The target is a SUF system NifU family Fe-S cluster assembly protein from Acidisoma; the sequence shown may be one domain of it.

Target sequence: MSDVETMYHQVIIDRARHPRHQRRLELFDAEVQEVNPFCGDRVILRLQCDASRRVAVIGYEARACAICVASADLMAEMALGMAADEADTLADELGAAIAANSSAVWRGRLATLALFAPLHDSTSRIGCATLPWRGLARALKLGAKADVQ

Starting binder: PPYDYDNPEVRNVFDDFFLAALYFGDPPKYAREMAEKLAKLGLSREEIEELFRSDPWLYEIYKKFLRA

In silico complex, binder last:
Amino acid sequence: MSDVETMYHQVIIDRARHPRHQRRLELFDAEVQEVNPFCGDRVILRLQCDASRRVAVIGYEARACAICVASADLMAEMALGMAADEADTLADELGAAIAANSSAVWRGRLATLALFAPLHDSTSRIGCATLPWRGLARALKLGAKADVQ
Amino acid sequence: PPYDYDNPEVRNVFDDFFLAALYFGDPPKYAREMAEKLAKLGLSREEIEELFRSDPWLYEIYKKFLRA
């Protein structure tokens, strides 16, 4: 058992039990609900966009396994200033990086998310890690469409 | 859905097992610990087995636990 794996385990437990960003946002430009149909994980995500259509304020509520809650909490922390295409790309890259089971893929913004790499062993649970990021991308797309109107 | 998301004690016991098995190894050991803790919280044998059957990876661990 490596020191890195011990640290990853501790971060996930801490985020799941002491989330920093789990809150009901009262004013928002978009609201989405994501449900993982295989395990029932549920995340409700609300955000406000700035004038450049990037995340200005975000909050989430989750009823989910520790992996999903930790991912949602990290997503909320990392989301500030992101645009829809960036969130969409990161959601796809996270899922692919876990599935690839290669240390070489965890670079840039993905480096922070490397704590989810061991999910390669439990492929049915990769969706727990990606679910909040897919919600972020969808919420930003909805917020951008509202601005066009 | 195999989790009781309305009972945080049950959720925490399952999460402790899942994360320990995933990050530290020796999954049959952690499966025994989870089953014992869930039984003390009042889950039936059938409810505990349903949690393991919810995921193919968990089910492989459970089969090893039954044989140990």
């Amino acid at each position: 058992m490596s020191d890195v794996e011990t640290m990853y385990h501790q971060v996930i437990i801490d985020r799941a039990r002491h989330p920093r960003h789990q809150r009901r946002l009262e004013l928002f430009d978009a609201e989405v609900q994501e449900v993982n149909p295989f395990c029932g994980d549920r995340v409700i995500l609300r955000l406000q966009c700035d004038a450049s259509r990037r995340v200005a304020v975000i909050g989430y509520e989750a009823r989910a396994c520790a992996i999903c809650v930790a991912s949602a909490d990290l997503m909320a922390e990392m989301a500030l200033g992101m645009a829809a295409d960036e969130a969409d790309t990161l959601a796809d890259e996270l899922g692919a990086a876990i599935a690839a089971n290669s240390s070489a893929v965890w670079r840039g913004r993905l480096a922070t998310l490397a704590l989810f790499a061991p999910l390669h062993d439990s492929t049915s649970r990769i969706g727990c890690a990606t679910l909040p990021w897919r919600g972020l991308a969808r919420a930003l797309k909805l917020g951008a469409k509202a601005d066009v109107q | 859905p195999p989790y009781d998301y309305d009972n945080p004690e049950v959720r925490n016991v399952f999460d402790d097992f899942f994360l320990a098995a995933l990050y530290f190894g020796d999954p049959p050991k952690y499966a025994r610990e989870m089953a014992e803790k869930l039984a003390k919280l009042g889950l039936s044998r059938e409810e505990i087995e349903e949690l393991f059957r919810s995921d193919p990876w968990l089910y492989e661990i459970y089969k090893k636990f039954l044989r140990a």

Every structure and binding effect described here comes from computation, not from laboratory measurement.

## Trial 1: L22N + F24E

The starting design is the first running best. On its helix 1, L22 packs against the target's P118 and L119. In the loop just after, F24 packs against the target's M1, T6 and H9. Both binder residues are greasy, and both replacements are polar, one of them charged. How does the pair fare?

It scores far below the running best, which stays as it was. The model no longer settles on a trustworthy placement, so no new contacts can be read. A likely reason is that polar side chains are a poor match for the greasy target residues here, though the pair can't be split.

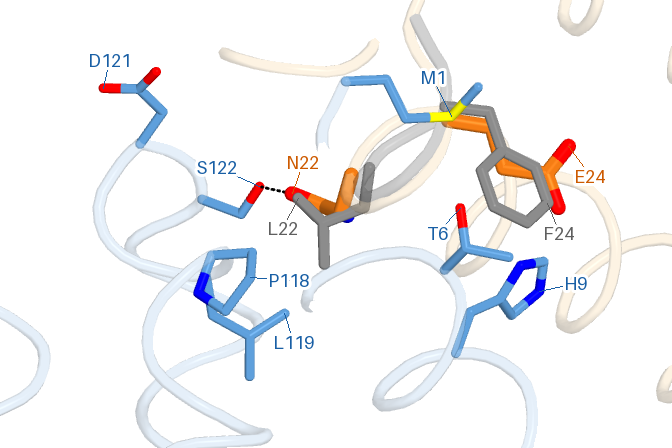
Close-up of L22N + F24E, with the old side chains gray, the new ones orange, and target residues M1, T6, H9, P118, L119, D121 and S122 blue. Each close-up shows one of several predicted models, with close polar atoms joined by dashes; only those that persist from model to model count as bonds in the text.

## Trial 2: R11S + L19I

Both positions are on helix 1. R11 only grazes the target's A64, while L19 packs against I12, I13 and I67. Does a short polar residue at 11, with a branched greasy one at 19, help or hurt?

The pair is computed to be favorable and becomes the new running best. S11 has no lasting contact. I19 now packs on the target's H9 and I67, and the binder's N12 gains a hydrogen bond to R17. F18 gives up its packing on L119 and S122. Isoleucine probably suits this spot because it stays greasy while changing shape, but R11S may contribute too.

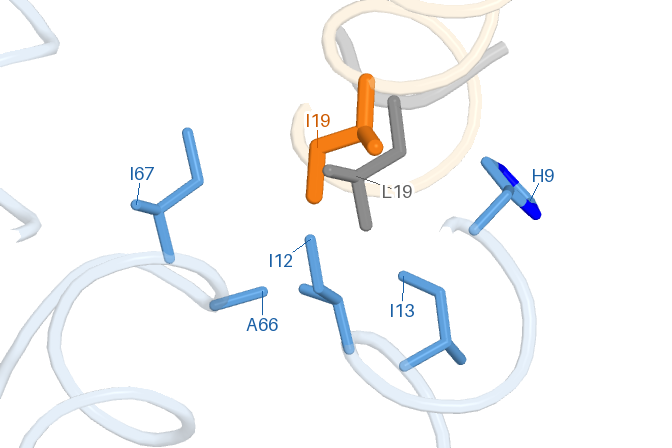
Close-up of L19I, with target residues H9, I12, I13, A66 and I67.

## Trial 3: I19L + Y23F + D55Y

I19 packs on the target's H9 and I67. Y23, further along helix 1, packs on Y8, H9, I12, L115 and P118, and its side chain hydrogen-bonds to the backbone of L115. D55, in a loop, hydrogen-bonds to S122 and S124 and forms a salt bridge with R125. Can the binder absorb all three replacements?

Together they are computed to be strongly unfavorable, and the running best is kept. The predicted pose is too uncertain to give new contacts. Y23F removes a hydroxyl and D55Y removes a negative charge, so lost polar bonds are a plausible cause; which replacement matters most is unknown.

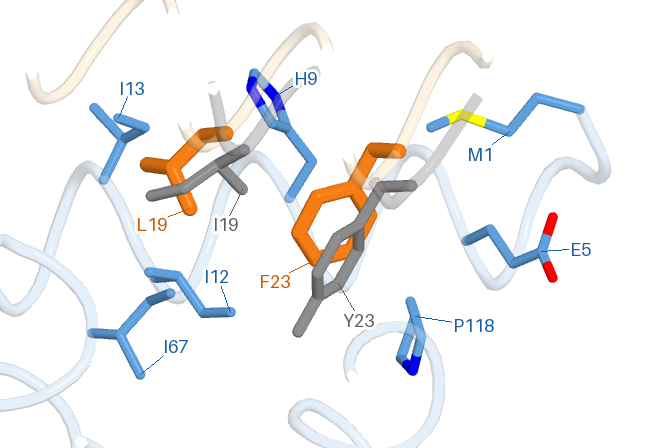
Close-up of I19L + Y23F, with target residues M1, E5, H9, I12, I13, I67 and P118.

## Trial 4: N12D + A68Q

N12, on helix 1, packs on the target's R17 and hydrogen-bonds to it through both side chain and backbone. A68, at the binder's far end, touches nothing. Is a negative charge beside R17 an improvement?

The pair scores far below the running best, so neither replacement is carried forward. Yet D12 does form a salt bridge with R17, keeping its packing and backbone bond, and Q68 still touches nothing. Elsewhere, D16 loses a backbone hydrogen bond to H9 and Y23 loses its packing on L115. The contacts don't account for so large a drop.

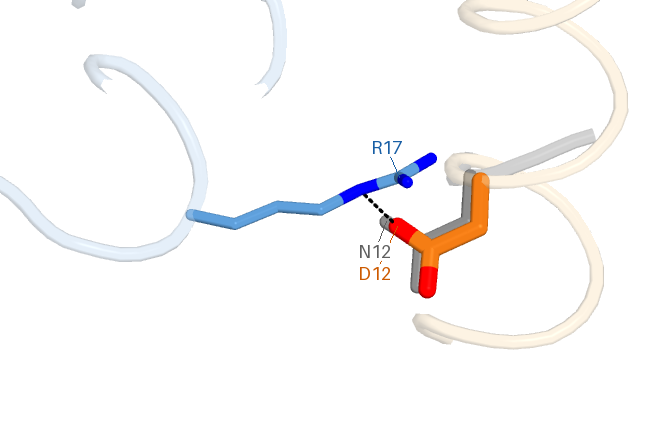
Close-up of N12D, with target residue R17.

## Trial 5: V13A + F24L + K40E

V13 on helix 1 and K40 on helix 2 make no steady contact with the target. F24 packs on M1, T6 and H9. What follows from trimming 13, swapping an aromatic ring for a smaller greasy side chain at 24, and reversing the charge at 40?

This trio scores above the running best and replaces it. L24 keeps its packing on the target's M1 and H9 but loses T6. A13 and E40 remain out of contact, and N12 loses its packing and backbone bond to R17. Leucine plausibly works at 24 because it is still greasy, though the gain can't be assigned to any one replacement.

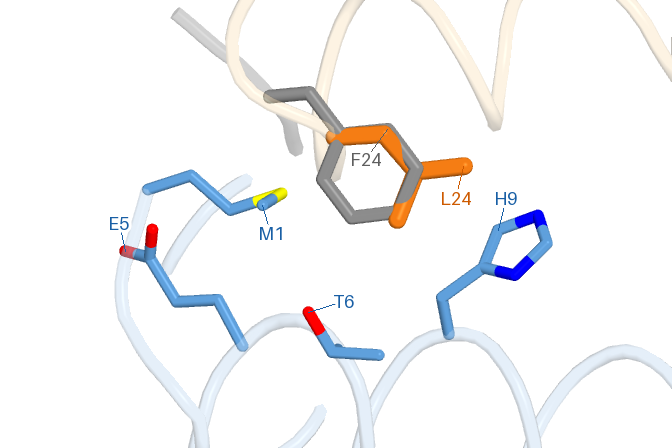
Close-up of F24L, with target residues M1, E5, T6 and H9.

## Trial 6: F14V + L24V

F14, on helix 1, lightly touches the target's R125, and L24 packs on M1 and H9. Would the smaller valine serve at both places?

The pair is computed to be unfavorable, and the running best stands. Oddly, the listed contacts are the same: V14 still grazes R125, and V24 still packs on M1 and H9. Valine's smaller size may leave each contact less well filled, but the contacts themselves don't show it.

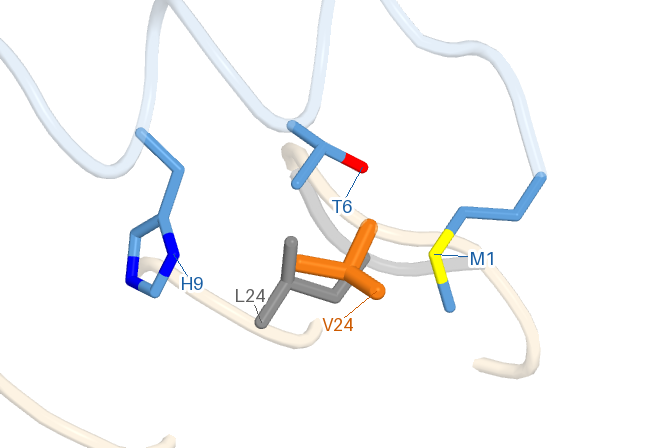
Close-up of L24V, with target residues M1, T6 and H9.

## Trial 7: S11R + N12D

In the running best, neither S11 nor N12 holds a steady contact. The replacements restore the starting arginine at 11 and bring back aspartate at 12, this time without A68Q. Does the new company change the result?

The pair is computed to be favorable and is carried forward. D12 packs on the target's R17 and forms a salt bridge with it, while R11 touches nothing steadily. P1 now packs on A64, and D55 has a salt bridge with R125; Y5 loses a hydrogen bond to D41. Opposite charges at D12 and R17 are a reasonable explanation, but the same salt bridge appeared in trial 4, so it isn't sufficient alone.

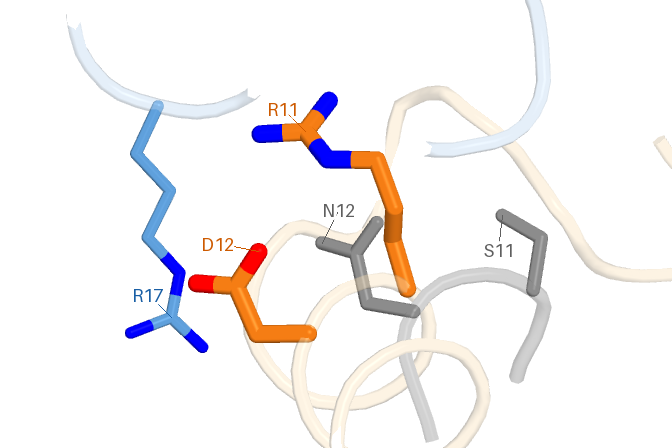
Close-up of S11R + N12D, with target residue R17.

## Trial 8: Y30R + R45E

Y30 on helix 2 and R45 on helix 3 both lie away from the target. Are such positions free to change?

Not this pair, which scores far below the running best and is dropped. R30 and E45 touch nothing either. Y5 regains its hydrogen bond to D41, but P1 loses A64 and D55 loses its salt bridge with R125. That lost salt bridge may contribute, though why distant replacements would cause it is unclear.

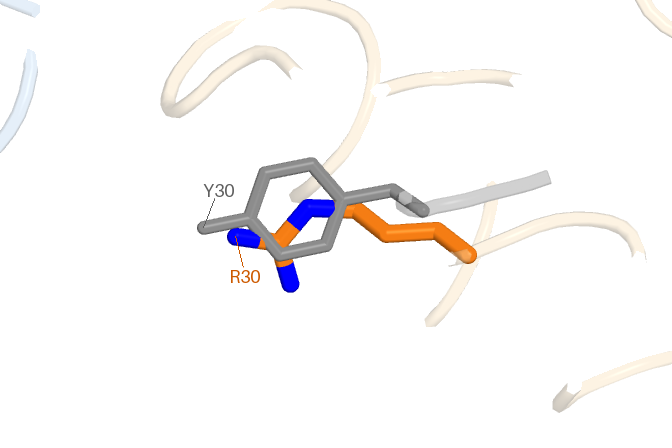
Close-up of Y30R, with no target residue near enough to be drawn.

## Trial 9: E33A + E50A

E33 on helix 2 and E50 on helix 3 have no steady target contact. Does removing two negative charges there matter?

The predicted effect is neutral: the pair scores level with the running best, which is retained. A33 and A50 make no contact, and nothing else at the interface shifts. That fits side chains that take no direct part in binding.

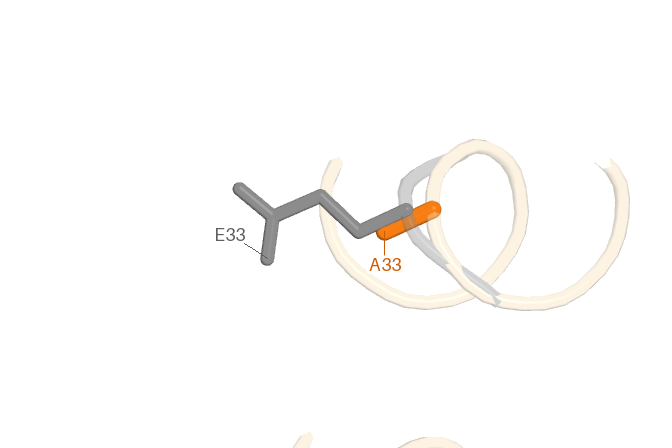
Close-up of E33A, with no target residue near enough to be drawn.

## Trial 10: D15E + F18L + L24A

On helix 1, D15 packs on the target's A66 and its side chain hydrogen-bonds to that residue's backbone, while F18 packs on R125. L24 packs on T6 and H9. Can one side chain grow while two shrink?

The trio is computed to be strongly unfavorable, and the running best remains. E15 keeps the bond to A66 and adds packing on C65, and L18 still packs on R125. A24, however, swaps T6 and H9 for M1, while Y23 loses L115 and W57 loses D121. Alanine is probably too small for position 24, but the trial doesn't isolate it.

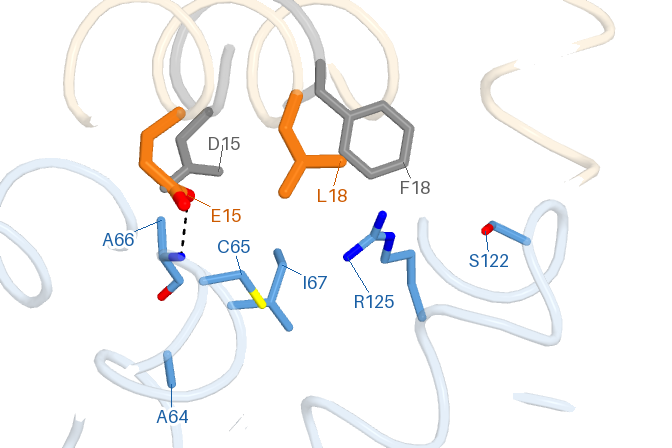
Close-up of D15E + F18L, with target residues A64, C65, A66, I67, S122 and R125.

## Trial 11: L22V + Y23K + P56I

L22 lightly touches the target's P118, L119, D121 and S122. Y23 packs on Y8, H9, I12, L115 and P118 and bonds to the backbone of L115. P56, at helix 4, grazes S124. What becomes of the interface when tyrosine gives way to lysine and its companions change too?

The result is far below the running best, so nothing is adopted. No dependable pose emerges. Lysine brings a positive charge and no aromatic ring, which plausibly costs much of Y23's packing, although L22V and P56I could also contribute.

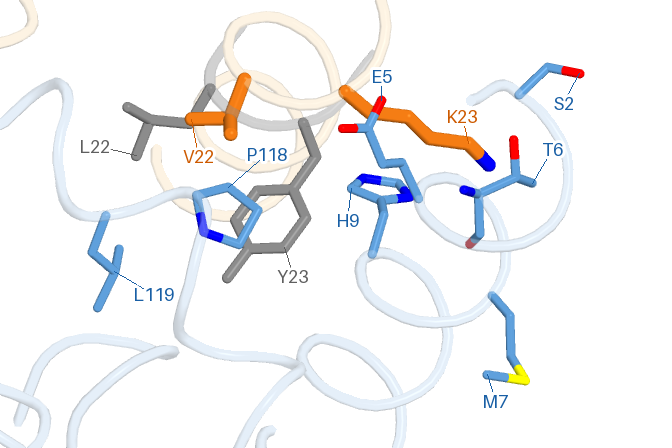
Close-up of L22V + Y23K, laid onto the earlier design's pose, with target residues S2, E5, T6, M7, H9, P118 and L119.

## Trial 12: R45E + L51I

Both residues are on helix 3, out of the target's reach. Is a charge reversal joined to a subtle change of greasy shape tolerated?

The pair scores below the running best, which is kept. E45 and I51 make no contact. I19 gains packing on the target's I12 and I13, while P1 loses A64. These shifts don't explain the result.

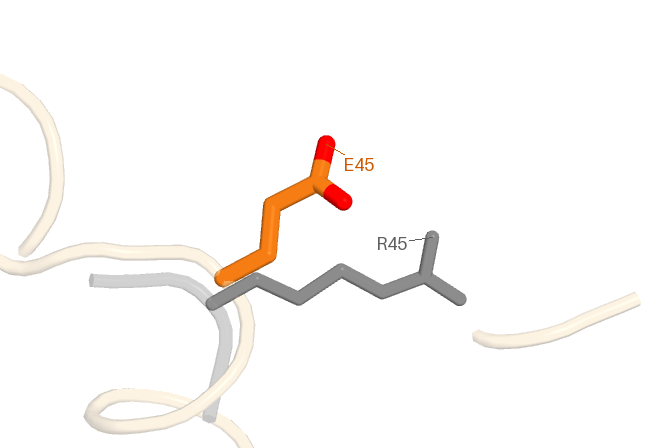
Close-up of R45E, with no target residue near enough to be drawn.

## Trial 13: P2F + L22Y + D55E

P2 grazes the target's C39 and R125, and L22 lightly touches P118, L119, D121 and S122. D55 hydrogen-bonds to S122 and S124 and has a salt bridge with R125. Do two larger aromatic residues and a longer acid strengthen these contacts?

The trio is computed to be strongly unfavorable, leaving the running best in place. Y22 does pack on L119 and S122 and hydrogen-bonds to S122, and F2 grazes R125. But E55 keeps only the bond to S124. Glutamate has aspartate's charge but greater length, which may be why it misses the other partners.

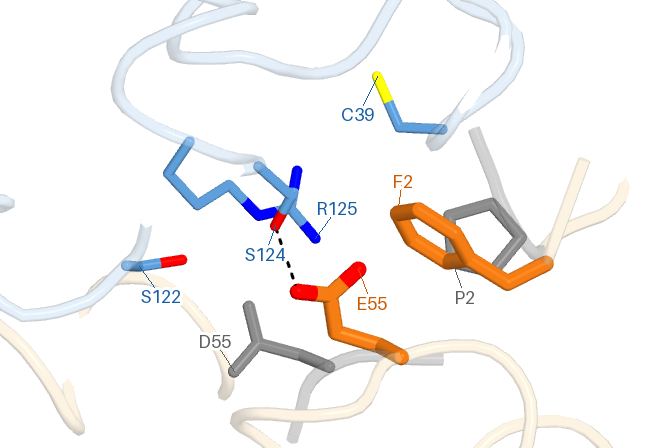
Close-up of P2F + D55E, with target residues C39, S122, S124 and R125.

## Trial 14: V10I + A68Q

V10 on helix 1 and A68 at the chain's end make no steady target contact. Does slightly more bulk at one and a polar group at the other make a difference?

The pair is computed to be unfavorable and isn't carried forward. I10 and Q68 still touch nothing. D15 gains a salt bridge with the target's R125 while D55 loses its own; Y5 regains D41, but P1 loses A64 and L24 loses T6. With gains and losses mixed, the contacts give no clear reason.

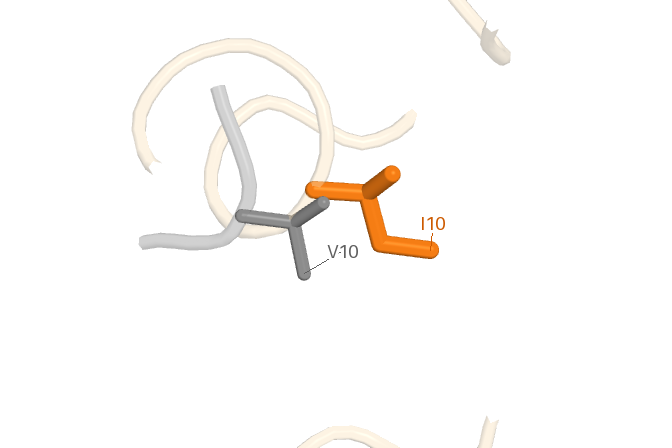
Close-up of V10I, with no target residue near enough to be drawn.

## Trial 15: P2D + F14Q + D55I

P2 grazes C39 and R125, and F14 grazes R125. D55 bonds to S122 and S124 and pairs with R125. What if a negative charge is added at 2 and removed at 55, with a polar residue at 14?

The combination scores far below the running best, which is unchanged. The model finds no placement it can support. Isoleucine can neither pair with R125 nor hydrogen-bond through its side chain, a likely part of the loss, but the other two replacements remain possible causes.

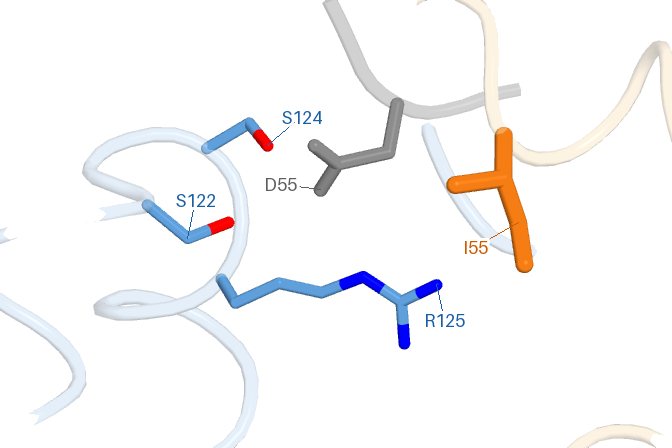
Close-up of D55I, with target residues S122, S124 and R125.

## Trial 16: F14V + K63L

F14 grazes the target's R125; K63, on helix 4, touches nothing. Does valine at 14 do better with this partner than it did with L24V?

No: the pair is computed to be strongly unfavorable, and the running best holds. V14 loses the light touch on R125, and L63 makes no contact. P1 and Y5 both lose their packing on A64, while D15 gains C65. Valine's smaller size may explain the missing contact at 14, but K63L can't be ruled out as a cause.

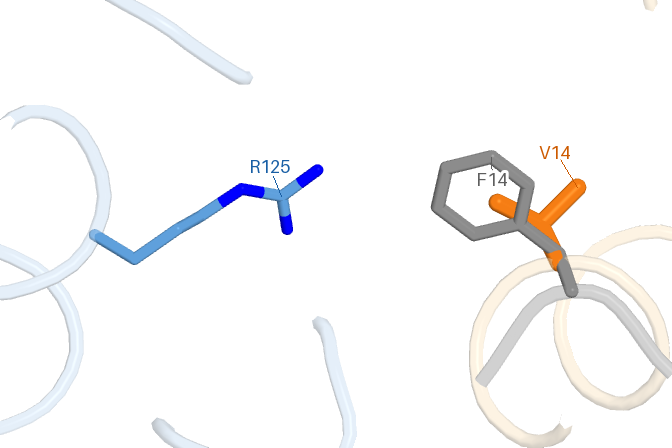
Close-up of F14V, with target residue R125.

## Trial 17: P1L + L24Q

P1 packs on the target's A64, and L24 packs on T6 and H9. Can glutamine, which can hydrogen-bond, better leucine at 24 while P1 also changes?

The pair scores far below the running best and is rejected. Q24 packs on M1 and H9 and does gain a hydrogen bond to H9, but L1 loses A64. Glutamine's polarity probably suits this greasy spot poorly, even with the extra bond.

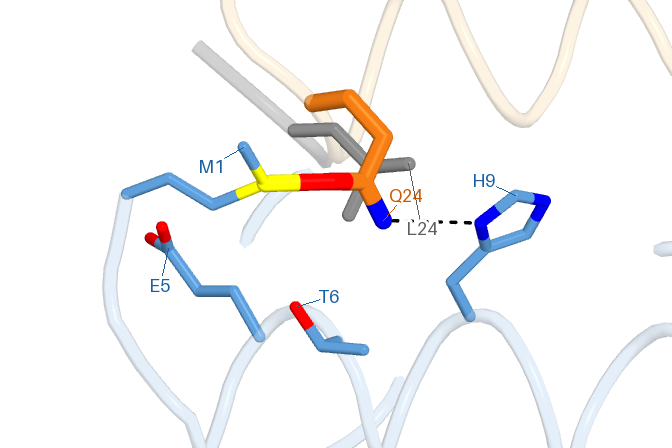
Close-up of L24Q, with target residues M1, E5, T6 and H9.

## The overall best

The design adopted in trial 7 is the overall best, computed to be far more favorable than the start. It differs by N12D + V13A + L19I + F24L + K40E; position 11 is back to its original arginine.

Final binder: PPYDYDNPEVRDAFDDFFIAALYLGDPPKYAREMAEKLAELGLSREEIEELFRSDPWLYEIYKKFLRA

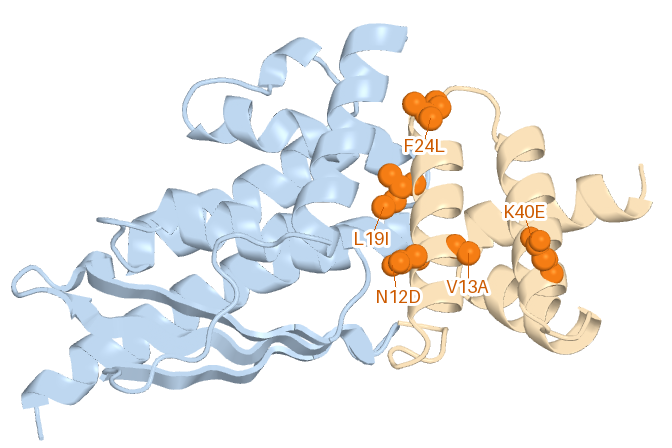
The whole final complex, with the target pale blue, the binder pale orange, and the side chains that differ from the start shown as orange spheres.

## What this target wants from a binder

The predictions favor a helix 1 with a greasy face. Y23 is central: it packs on the target's Y8, H9, I12, L115 and P118 and bonds to L115's backbone, and both phenylalanine and lysine there belong to strongly unfavorable combinations. Position 19 favors a greasy residue, with isoleucine in the final design. Position 24 favors leucine; combinations with glutamate, valine, alanine or glutamine all score lower. Keeping L22 and F14 is also favored, though every replacement there came with others.

Acids suit the target's arginines. D55, which reaches R125, S122 and S124, is best left alone: tyrosine, glutamate and isoleucine all appear in strongly unfavorable trials. D6 pairs with R63, and D16 with R17, but neither was tested. D12 also pairs with R17, yet its outcome depends on what accompanies it.

The predictions advise against polar replacements on the greasy face, and against assuming that a new contact means a gain. Nor are distant positions automatically free: E33A + E50A is neutral, but other pairs away from the interface score lower for reasons the contacts don't reveal.